# Reading an antibody interface on a *Daphnia* lectin-domain protein

Our target is a C-type lectin domain-containing protein from the water flea *Daphnia pulex*; the sequence here may be just one domain of it. Everything you'll hear, structures and binding effects alike, is computed, and nothing has been measured.

Target: MSNVACEGSMGPANTCLKVKKVCYCYVKTQLSWAKANDYCNTYDMKLLSIKTQSVQNDVSDILMPLVLGYPISKQIGVWTSGAYNTGQKGFAWLEPFTFVNWFYGEPNTGISNPCVRIVPESMSDAKWATLPCDQWLPFICEKN

The binder is an antibody Fv. H: marks its heavy chain and L: its light chain, numbered sequentially along each chain; residues without a prefix belong to the target.

Starting design: VH: QVQLVQSGAEVKKPGSSVKVSCKASGGTLSNRIVSWVRQAPGQGLEWMGGINVEDGYTNYAQKFQGRVTITADESSAYMELSSLRSEDTAVYYCATNYPVPGDDELHYWGQGTLVTVSS VL: DIQMTQSPSTLSASVGDRVTITCRASQNVLRYLAWYQQKPGKAPNLLIYKASTLKTGVPSRFSGSGSGTEFTLTISSLQPDDLATYYCQQYLSGYTFGQGTKVEVK

Predicted structure:
């Protein structure tokens, strides 16, 4: 199942890399956060989570060179699974953030429904920023 | 539940701009996306763009990028189309969704505004 | 740039007939597909969303099916009030409509 998603299956845009034991797929289609999440889930994947420095390094060193090859992602960045959770009163993947890699001045507290993207200005080190969840961005799905 | 009432028909010369308004009654535009869709005579429906009223974020169809500006507040939305040409003659509709997260299909439509572009 | 193609462009049917309209998307739109009815001089009217969910108040003779790239609108027994132009619309990304299907009385 997981190897099919990475090995040229009819998954989300068929632009996938396996890093360690995780399959990462870049999808160039610009979707709202909720629709990007649904898109990943249709292929038994989920939006990217960056829970540790180790994963952050893989994203920065391996995934961002792929992403920067696409002009739209270089302009507006890509969605992650991060979003503000009103019940937990903080940002979360599924669980609350502990590791963070915010771009300077982030998160933007002026956004009423913020979701977390990797910003274009720092794509080589994959810093994080917020945008309203209903903005349309490319995204990265992951599967273990 | 919400009703959308649009401004009246307009006749414009090529090269000018038009601004069509869309006013909500019986409800609010808060937490909604307002889209603008046009229909040239005898033709199909064409989405032009939309705005999330809460945060002001806009998305525009590529065909209209650079010519269309959409704005809104909790009671009204506006679409301005510049550098008008005769092929911009159409009925312009505003439409909006239910204010439920993840629901952005076009449930409510305004009555339409005819814009005629002629020399 | 998700393109939507409807068939047929025009359909002649008698009252009581089963009517089927198809819609194809140029790429996977999951279940983010809506159907609208438009009568002359009127705004479009939402019939179905999420491919198969009937909007409240729409007669049960209307149904929708499909996912991914192929979708169908069915009217099980055509009524005079159903004579209209029907549009499919993807709303996954970039909101695009099919070109429309005009349903006429034979």
């Amino acid at each position: 199942m997981s190897n099919v998603a990475c090995e040229g299956s009819m998954g989300p845009a068929n632009t996938c890399l396996k890093v360690k034991k995780v399959c990462y797929c870049y999808v160039k289609t610009q979707l709202s956060w909720a629709k990007a999440n649904d898109y990943c889930n249709t292929y038994d994947m989920k939006l990217l989570s960056i829970k540790t420095q180790s994963v952050q390094n893989d994203v920065s060193d391996i995934l961002m060179p792929l992403v920067l090859g696409y002009p739209i992602s270089k302009q507006i960045g890509v969605w992650t699974s991060g979003a503000y959770n009103t019940g937990q009163k903080g940002f979360a993947w599924l669980e609350p953030f502990t590791f963070v890699n915010w771009f300077y001045g982030e998160p933007n507290t002026g956004i009423s429904n913020p979701c977390v993207r990797i910003v274009p200005e720092s794509m080589s080190d994959a810093k994080w920023a917020t945008l309203p969840c209903d903005q349309w961005l490319p995204f990265i799905c992951e599967k273990n | 539940q919400v009703q959308l009432v649009q401004s009246g028909a307009e006749v414009k010369k090529p090269g000018s701009s038009v601004k069509v308004s869309c006013k909500a009654s019986g409800g609010t535009l808060s937490n909604r996306i307002v889209s603008w869709v046009r229909q040239a005579p005898g033709q199909g429906l064409e989405w032009m763009g939309g705005i999330n009223v809460e945060d002001g974020y806009t998305n525009y169809a590529q065909k209209f990028q650079g010519r269309v500006t959409i704005t809104a507040d909790e009671s009204s939305a506006y679409m301005e189309l510049s550098s008008l040409r005769s092929e911009d003659t159409a009925v312009y509709y505003c439409a909006t969704n239910y204010p439920v997260p993840g629901d952005d299909e076009l449930h409510y439509w305004g009555q339409g505004t005819l814009v005629t572009v002629s020399s | 740039d998700i393109q939507m193609t409807q068939s047929p462009s025009t359909l002649s049917a008698s009252v009581g007939d089963r009517v089927t309209i198809t819609c194809r998307a140029s790429q996977n739109v999951l279940r983010y597909l809506a159907w609208y009815q438009q009568k002359p001089g009127k705004a479009p009217n939402l019939l179905i969303y999420k491919a198969s969910t009937l909007k409240t108040g729409v007669p049960s003779r209307f149904s929708g099916s499909g996912s991914g790239t192929e979708f169908t609108l069915t009217i099980s027994s055509l009524q005079p009030d159903d004579l209209a132009t029907y549009y499919c619309q993807q709303y996954l990304s970039g909101y695009t409509f099919g070109q429309g299907t005009k349903v006429e009385v034979k």

In the model, the binder sits across a helix running from A34 to Y43 and the loops beside it. On the heavy chain, H:W47 and H:N59 lie against W136, H:N52 hydrogen-bonds to D134, and H:D104 forms a salt bridge with K35. On the light chain, L:L30 and L:Y32 cover the helix, L:L92 rests on L31 and K35, and L:Y95 meets W136.

## The P132 loop and the Q30 edge

We begin with H:D55E / L:S93G / L:G94Y. In the parent, H:D55 lies on P132 with its negative charge close to that of D134. L:S93 hydrogen-bonds to the backbone of Q30, and L:G94 only grazes W136. Predicted binding is improved, so this variant becomes the parent. H:E55 keeps P132 and gains a hydrogen bond to S112. L:G93 gives up its bond, while L:Y94 now hydrogen-bonds to Q30 and covers Q30 and W136. A likely reason is that tyrosine brings an aromatic ring and a polar group where glycine has no side chain, but the three changes share the credit.

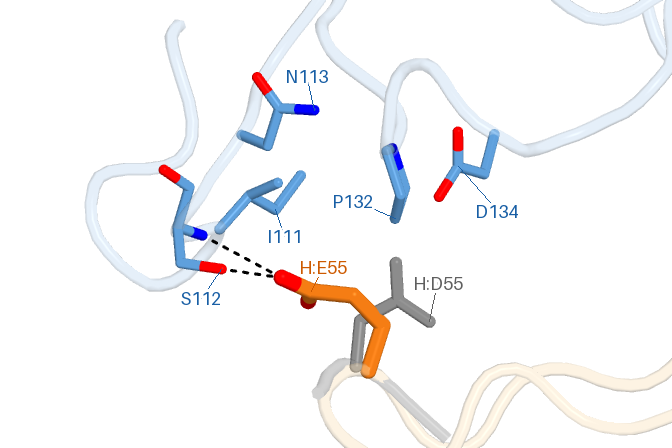
H:D55E near I111, S112, N113, P132 and D134, with the old side chain gray, the new one orange and the target blue. Throughout, dashed lines are the polar contacts of just the one model drawn; the discussion ignores those that don't recur across predictions.

Next comes H:E55Y / H:P99S. We have just met H:E55 on S112 and P132; H:P99, in CDR-H3, has no steady contact. Predicted binding is essentially unchanged, and the parent stays. H:Y55 still reaches S112, now including its backbone, and still rests on P132. H:S99 touches nothing steadily either. The contacts are much alike, which probably explains the tie.

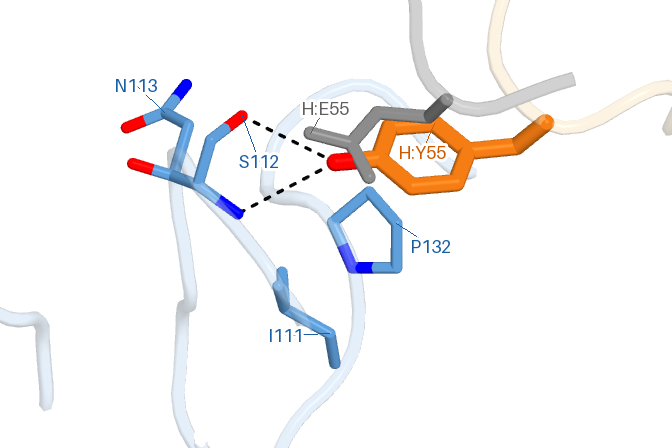
H:E55Y near I111, S112, N113 and P132.

## Around K35

Now L:Y32R / L:Y91P. L:Y32, in CDR-L1, lies on K35 and hydrogen-bonds to D38; L:Y91, in CDR-L3, bonds to K35 through its own backbone. The change is strongly disfavored by the calculation, and the parent stays. The model gives no reliable placement, so new contacts can't be read. Losing the aromatic ring beside K35 is one plausible cause.

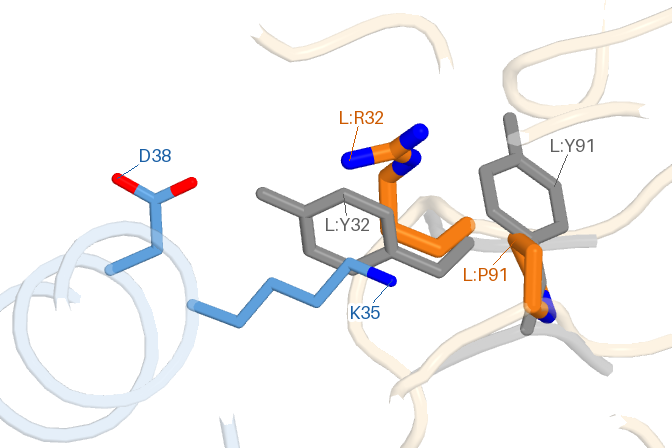
L:Y32R and L:Y91P, laid onto the parent's pose, near K35 and D38.

Consider H:Y57S / H:D104Y / L:N28D. H:Y57 lies on D134 and Q135 and hydrogen-bonds to both their backbones, H:D104 holds its salt bridge to K35, and L:N28 hydrogen-bonds to Y43. This variant is expected to reduce affinity, and the parent is kept. H:S57 retains one hydrogen bond to D134, H:Y104 hardly reaches K35, and L:D28 keeps its bond to Y43. H:E55 also loses P132. Serine is smaller and tyrosine lacks the negative charge that pairs with K35; either could contribute.

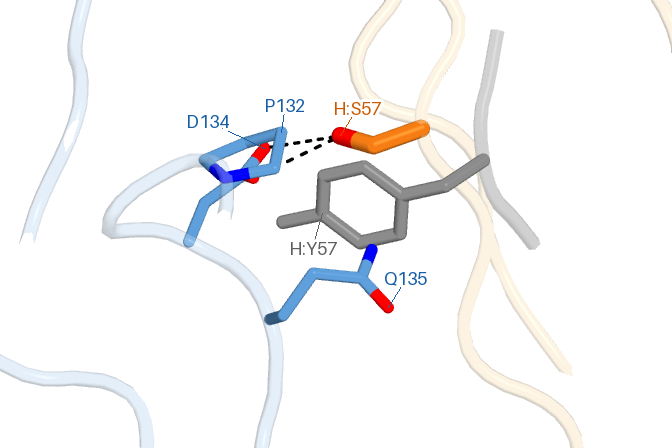
H:Y57S near P132, D134 and Q135.

The next variant is H:E55Y / L:Y91E. H:E55 is the residue on S112 and P132, and L:Y91 makes the backbone bond to K35. The modelled interface improves, and this becomes the new parent. H:Y55 rests on I111 and P132 and hydrogen-bonds to the backbone of S112. L:E91 makes the same backbone bond as before. Tyrosine's larger aromatic surface may help, yet the same change made no difference alongside H:P99S, and the contacts show nothing new from L:E91. The source of the gain stays open.

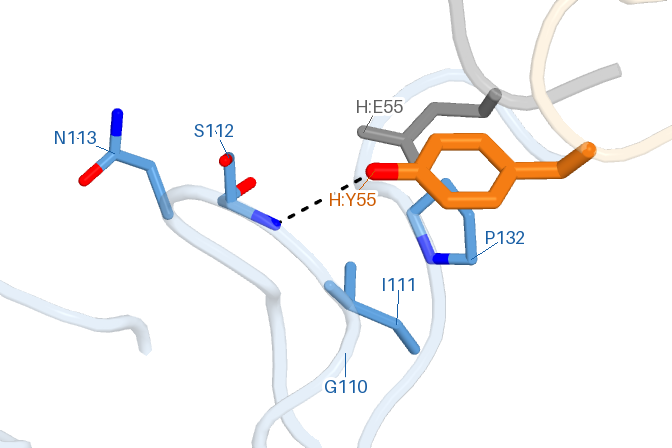
H:E55Y near G110, I111, S112, N113 and P132.

## The tyrosine pair in CDR-L3

Here we change both neighbors: L:Y94Q / L:Y95Q. L:Y94 hydrogen-bonds to Q30 and covers Q30 and W136; L:Y95 also lies on W136. Predicted binding is reduced, and the parent stays. The binder settles differently: L:Q94 comes only loosely near T29, L:Q95 finds no steady partner, and H:Y55 loses I111 and the S112 backbone. Glutamine is polar but has no ring to lay against W136, a reasonable suspect.

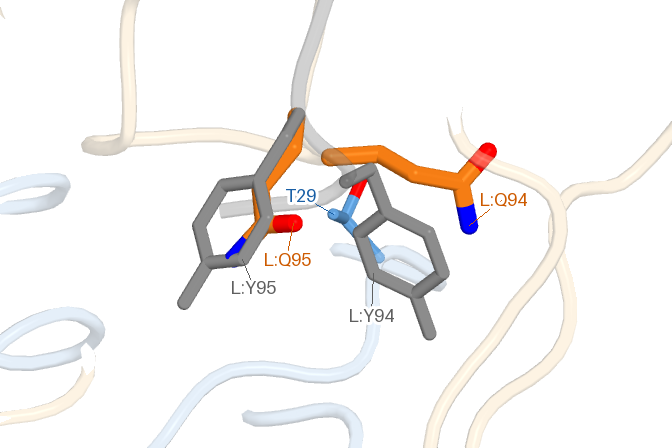
L:Y94Q and L:Y95Q near T29, with the old binder laid onto the new pose.

Then H:G102Y / L:Y94P. H:G102, in CDR-H3, has no steady contact, while L:Y94 works on Q30 and W136 as before. The modelled interface deteriorates, and we keep the parent. H:Y102 does find A34, and L:P94 still touches W136, but the Q30 contacts are gone. H:Y57 also loses D134 and turns to L131. Proline's side chain can't hydrogen-bond to Q30, which probably matters.

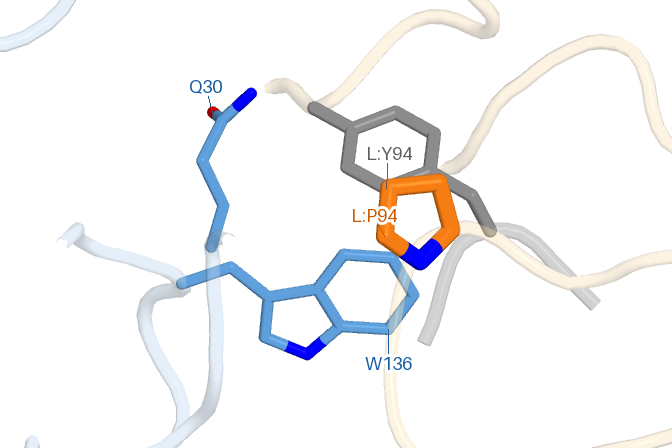
L:Y94P near Q30 and W136.

## The helix face, K35 to T42

On the helix, we try L:L30N / L:L92T / L:G93L. L:L30 rests on D38, Y39 and T42, L:L92 on L31, and L:G93 only skims W136. Predicted binding is greatly reduced; the parent remains. L:N30 is left with faint contact to D38 and T42, L:T92 moves to Y39, and L:L93 lands on T29 and Y39. The binder shifts, and H:W47 loses W136 while H:N52 loses its bond to D134. Putting more polar side chains at 30 and 92 likely weakens the greasy contact there.

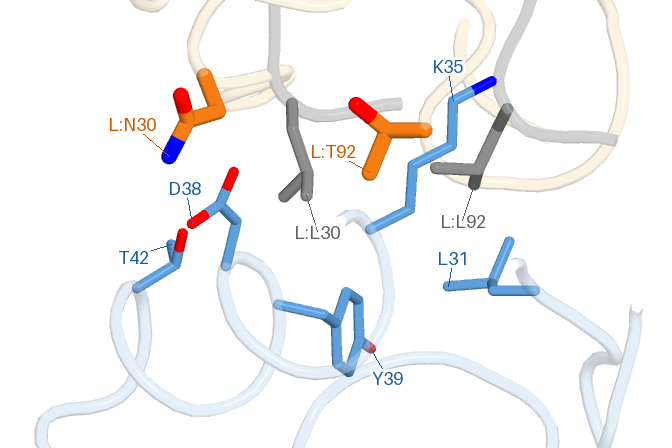
L:L30N and L:L92T near L31, K35, D38, Y39 and T42.

Staying close by, we take L:Y32K / L:L92K. L:Y32 lies on K35 and D38 and hydrogen-bonds to D38; L:L92 rests on L31. This pair is expected to reduce affinity sharply, and the parent stays. No trustworthy pose emerges, so there are no new contacts to discuss. Both lysines give up aromatic or greasy surface, a loss that may be costly here.

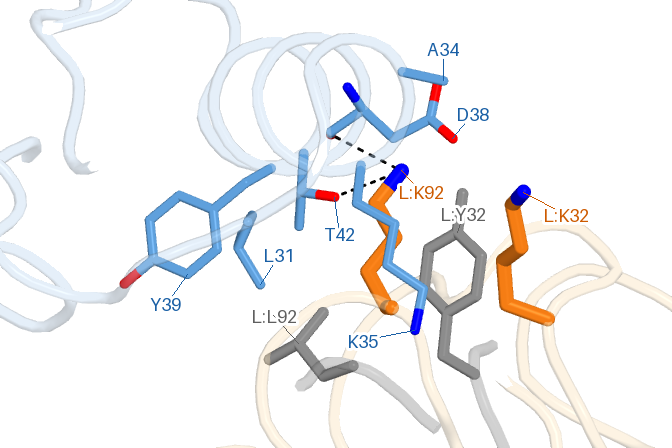
L:Y32K and L:L92K near L31, A34, K35, D38, Y39 and T42.

What about H:D104G / L:Y95S? H:D104 supplies the salt bridge to K35, and L:Y95 lies on W136. The calculation disfavors this variant strongly, leaving the parent in place. H:G104 merely brushes K35, and L:S95 has no steady contact. H:Y55 loses I111, and H:Y57 loses hydrogen bonds to D134. Glycine has no charge to offer K35, and serine no ring for W136; the pair can't be separated.

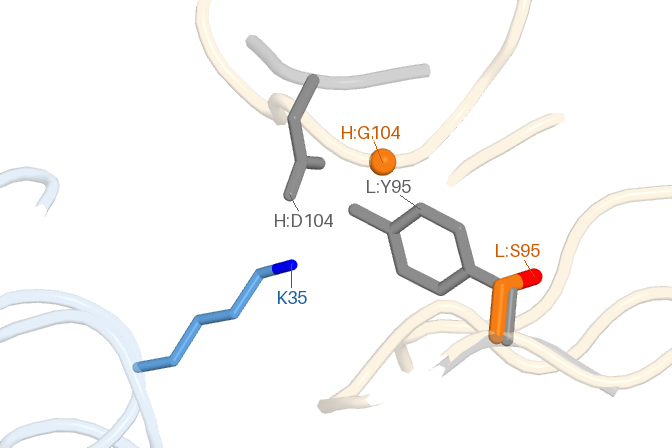
H:D104G and L:Y95S near K35, with the old binder laid onto the new pose.

Back to L:L30N, now as L:L30N / L:G93A. L:L30 covers D38, Y39 and T42, and L:G93 has only its slight touch on W136. Predicted binding is reduced, and the parent is unchanged. L:N30 again has only faint contact with D38 and T42, while L:A93 meets Y39. The binder moves, and H:W47 again loses W136. Asparagine's polarity is a likely drawback where leucine was resting.

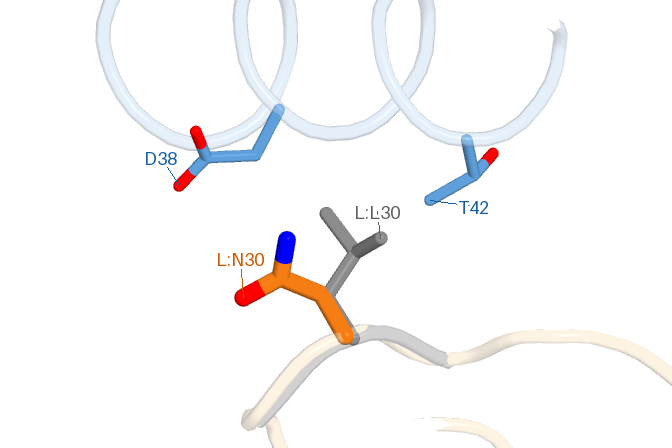
L:L30N near D38 and T42, with the old binder laid onto the new pose.

## Both chains against loops and helix

Our next variant is L:K55R / L:E91Y / L:Y94R. L:K55, in CDR-L2, has no steady contact; L:E91 bonds to K35 through its backbone; L:Y94 engages Q30 and W136. Affinity is expected to fall, and the parent stays. L:R55 still touches nothing steadily, L:Y91 keeps the backbone bond, and L:R94 holds W136 but loses Q30. That lost contact is the clearest clue, though L:E91Y may also contribute.

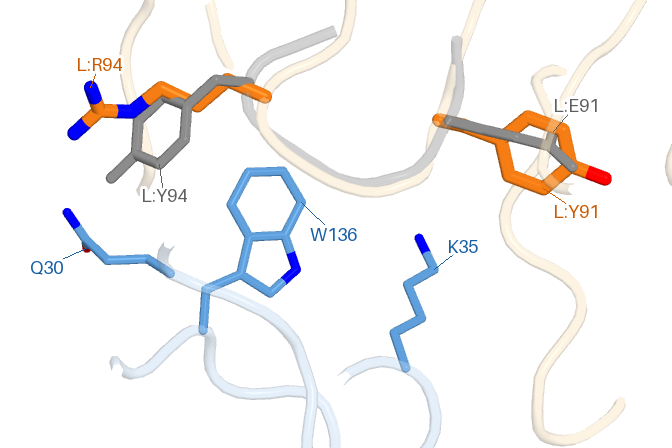
L:Y94R and L:E91Y near Q30, K35 and W136.

Now H:Y57I / L:L92E / L:Y94W. H:Y57 rests on P132, D134 and Q135 and hydrogen-bonds to D134 and Q135, L:L92 lies on L31, and L:Y94 serves Q30 and W136. The modelled interface deteriorates badly, so we keep the parent. The pose is unreliable. Isoleucine's side chain can't replace tyrosine's hydrogen bonds, one possible factor among three changes.

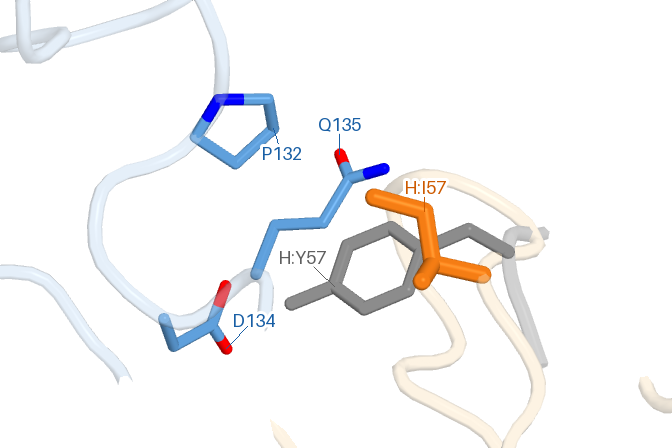
H:Y57I, laid onto the parent's pose, near P132, D134 and Q135.

Turn to L:L30Y / L:Y32T / L:E91L. L:L30 and L:Y32 cover the helix, and L:E91 makes its backbone bond to K35. Predicted binding drops heavily, and the parent holds. Again the placement can't be trusted. Threonine lacks the ring that lies on K35 and D38, a plausible part of the problem.

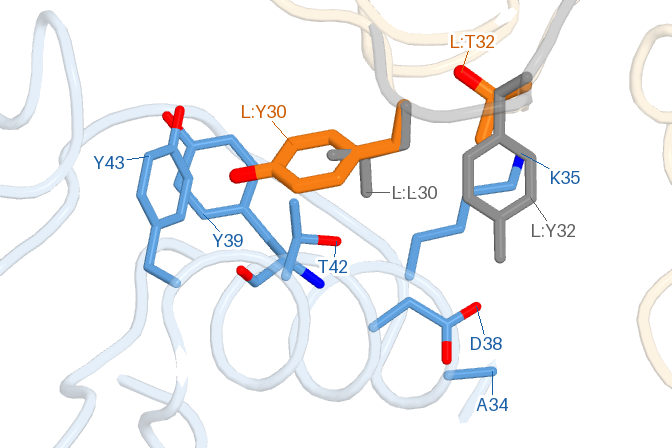
L:L30Y and L:Y32T, laid onto the parent's pose, near A34, K35, D38, Y39, T42 and Y43.

With H:N59V / L:Y32D, we change a residue on W136 and, once more, the tyrosine on K35 and D38. The calculation disfavors the pair by a wide margin; the parent stays. No dependable contacts result. Aspartate could attract K35, but it has no ring and puts a like charge near D38.

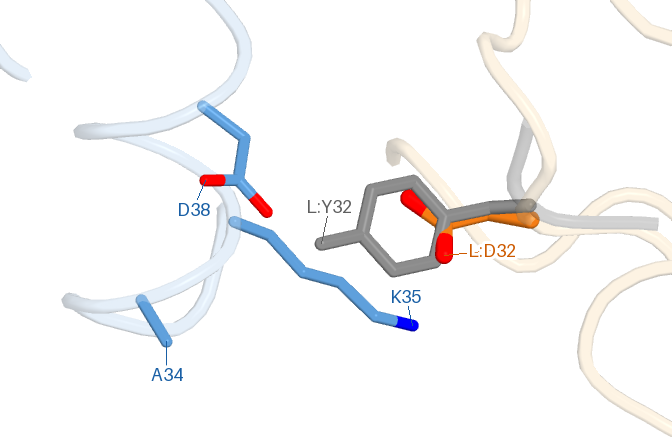
L:Y32D near A34, K35 and D38.

Finally for this region, H:N52Y / L:Y32D / L:E91W. H:N52 hydrogen-bonds to D134, L:Y32 sits on K35 and D38, and L:E91 keeps its backbone bond to K35. Predicted binding is greatly reduced, and the parent is retained. The pose is too uncertain to show what H:Y52 or L:W91 does. Loss of the L:Y32 ring again fits.

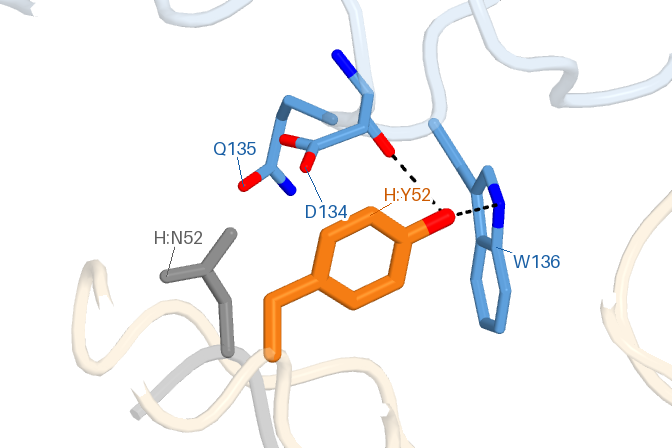
H:N52Y near D134, Q135 and W136.

## The best design and what this target wants

The best design is the H:E55Y / L:Y91E variant, which also carries L:S93G and L:G94Y. Its predicted binding is far better than the start's, with moderate confidence in the modelled interface.

Final design: VH: QVQLVQSGAEVKKPGSSVKVSCKASGGTLSNRIVSWVRQAPGQGLEWMGGINVEYGYTNYAQKFQGRVTITADESSAYMELSSLRSEDTAVYYCATNYPVPGDDELHYWGQGTLVTVSS VL: DIQMTQSPSTLSASVGDRVTITCRASQNVLRYLAWYQQKPGKAPNLLIYKASTLKTGVPSRFSGSGSGTEFTLTISSLQPDDLATYYCQQELGYYTFGQGTKVEVK

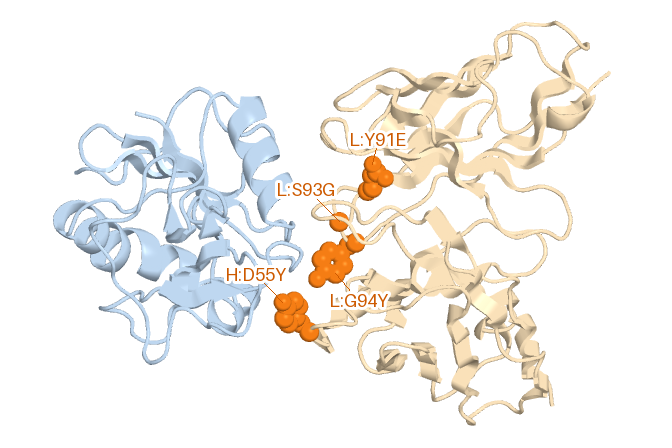
The whole final complex, target pale blue and binder pale orange, with side chains that differ from the start as orange spheres.

On the helix, the predictions favor a tyrosine at L:32 over K35 and D38: arginine, lysine, threonine and aspartate all appear in variants that fare far worse. They also favor leucine at L:30 and L:92, and a negative charge at H:104 to pair with K35.

Along the loops, they favor tyrosine at H:57 for D134 and Q135, and tyrosines at L:94 and L:95 for Q30 and W136. At H:55, tyrosine suits I111, P132 and S112, though its own share of the gain is unsettled, as is that of L:E91. H:N52 and H:N59 are best left alone for now, since each was changed only once, in company.

What the predictions advise against is stripping rings from W136 and K35, putting polar or charged side chains at L:30 or L:92, and removing the charge at H:104. Most of these changes came in groups, so treat each lesson as a strong hint, best tested one change at a time.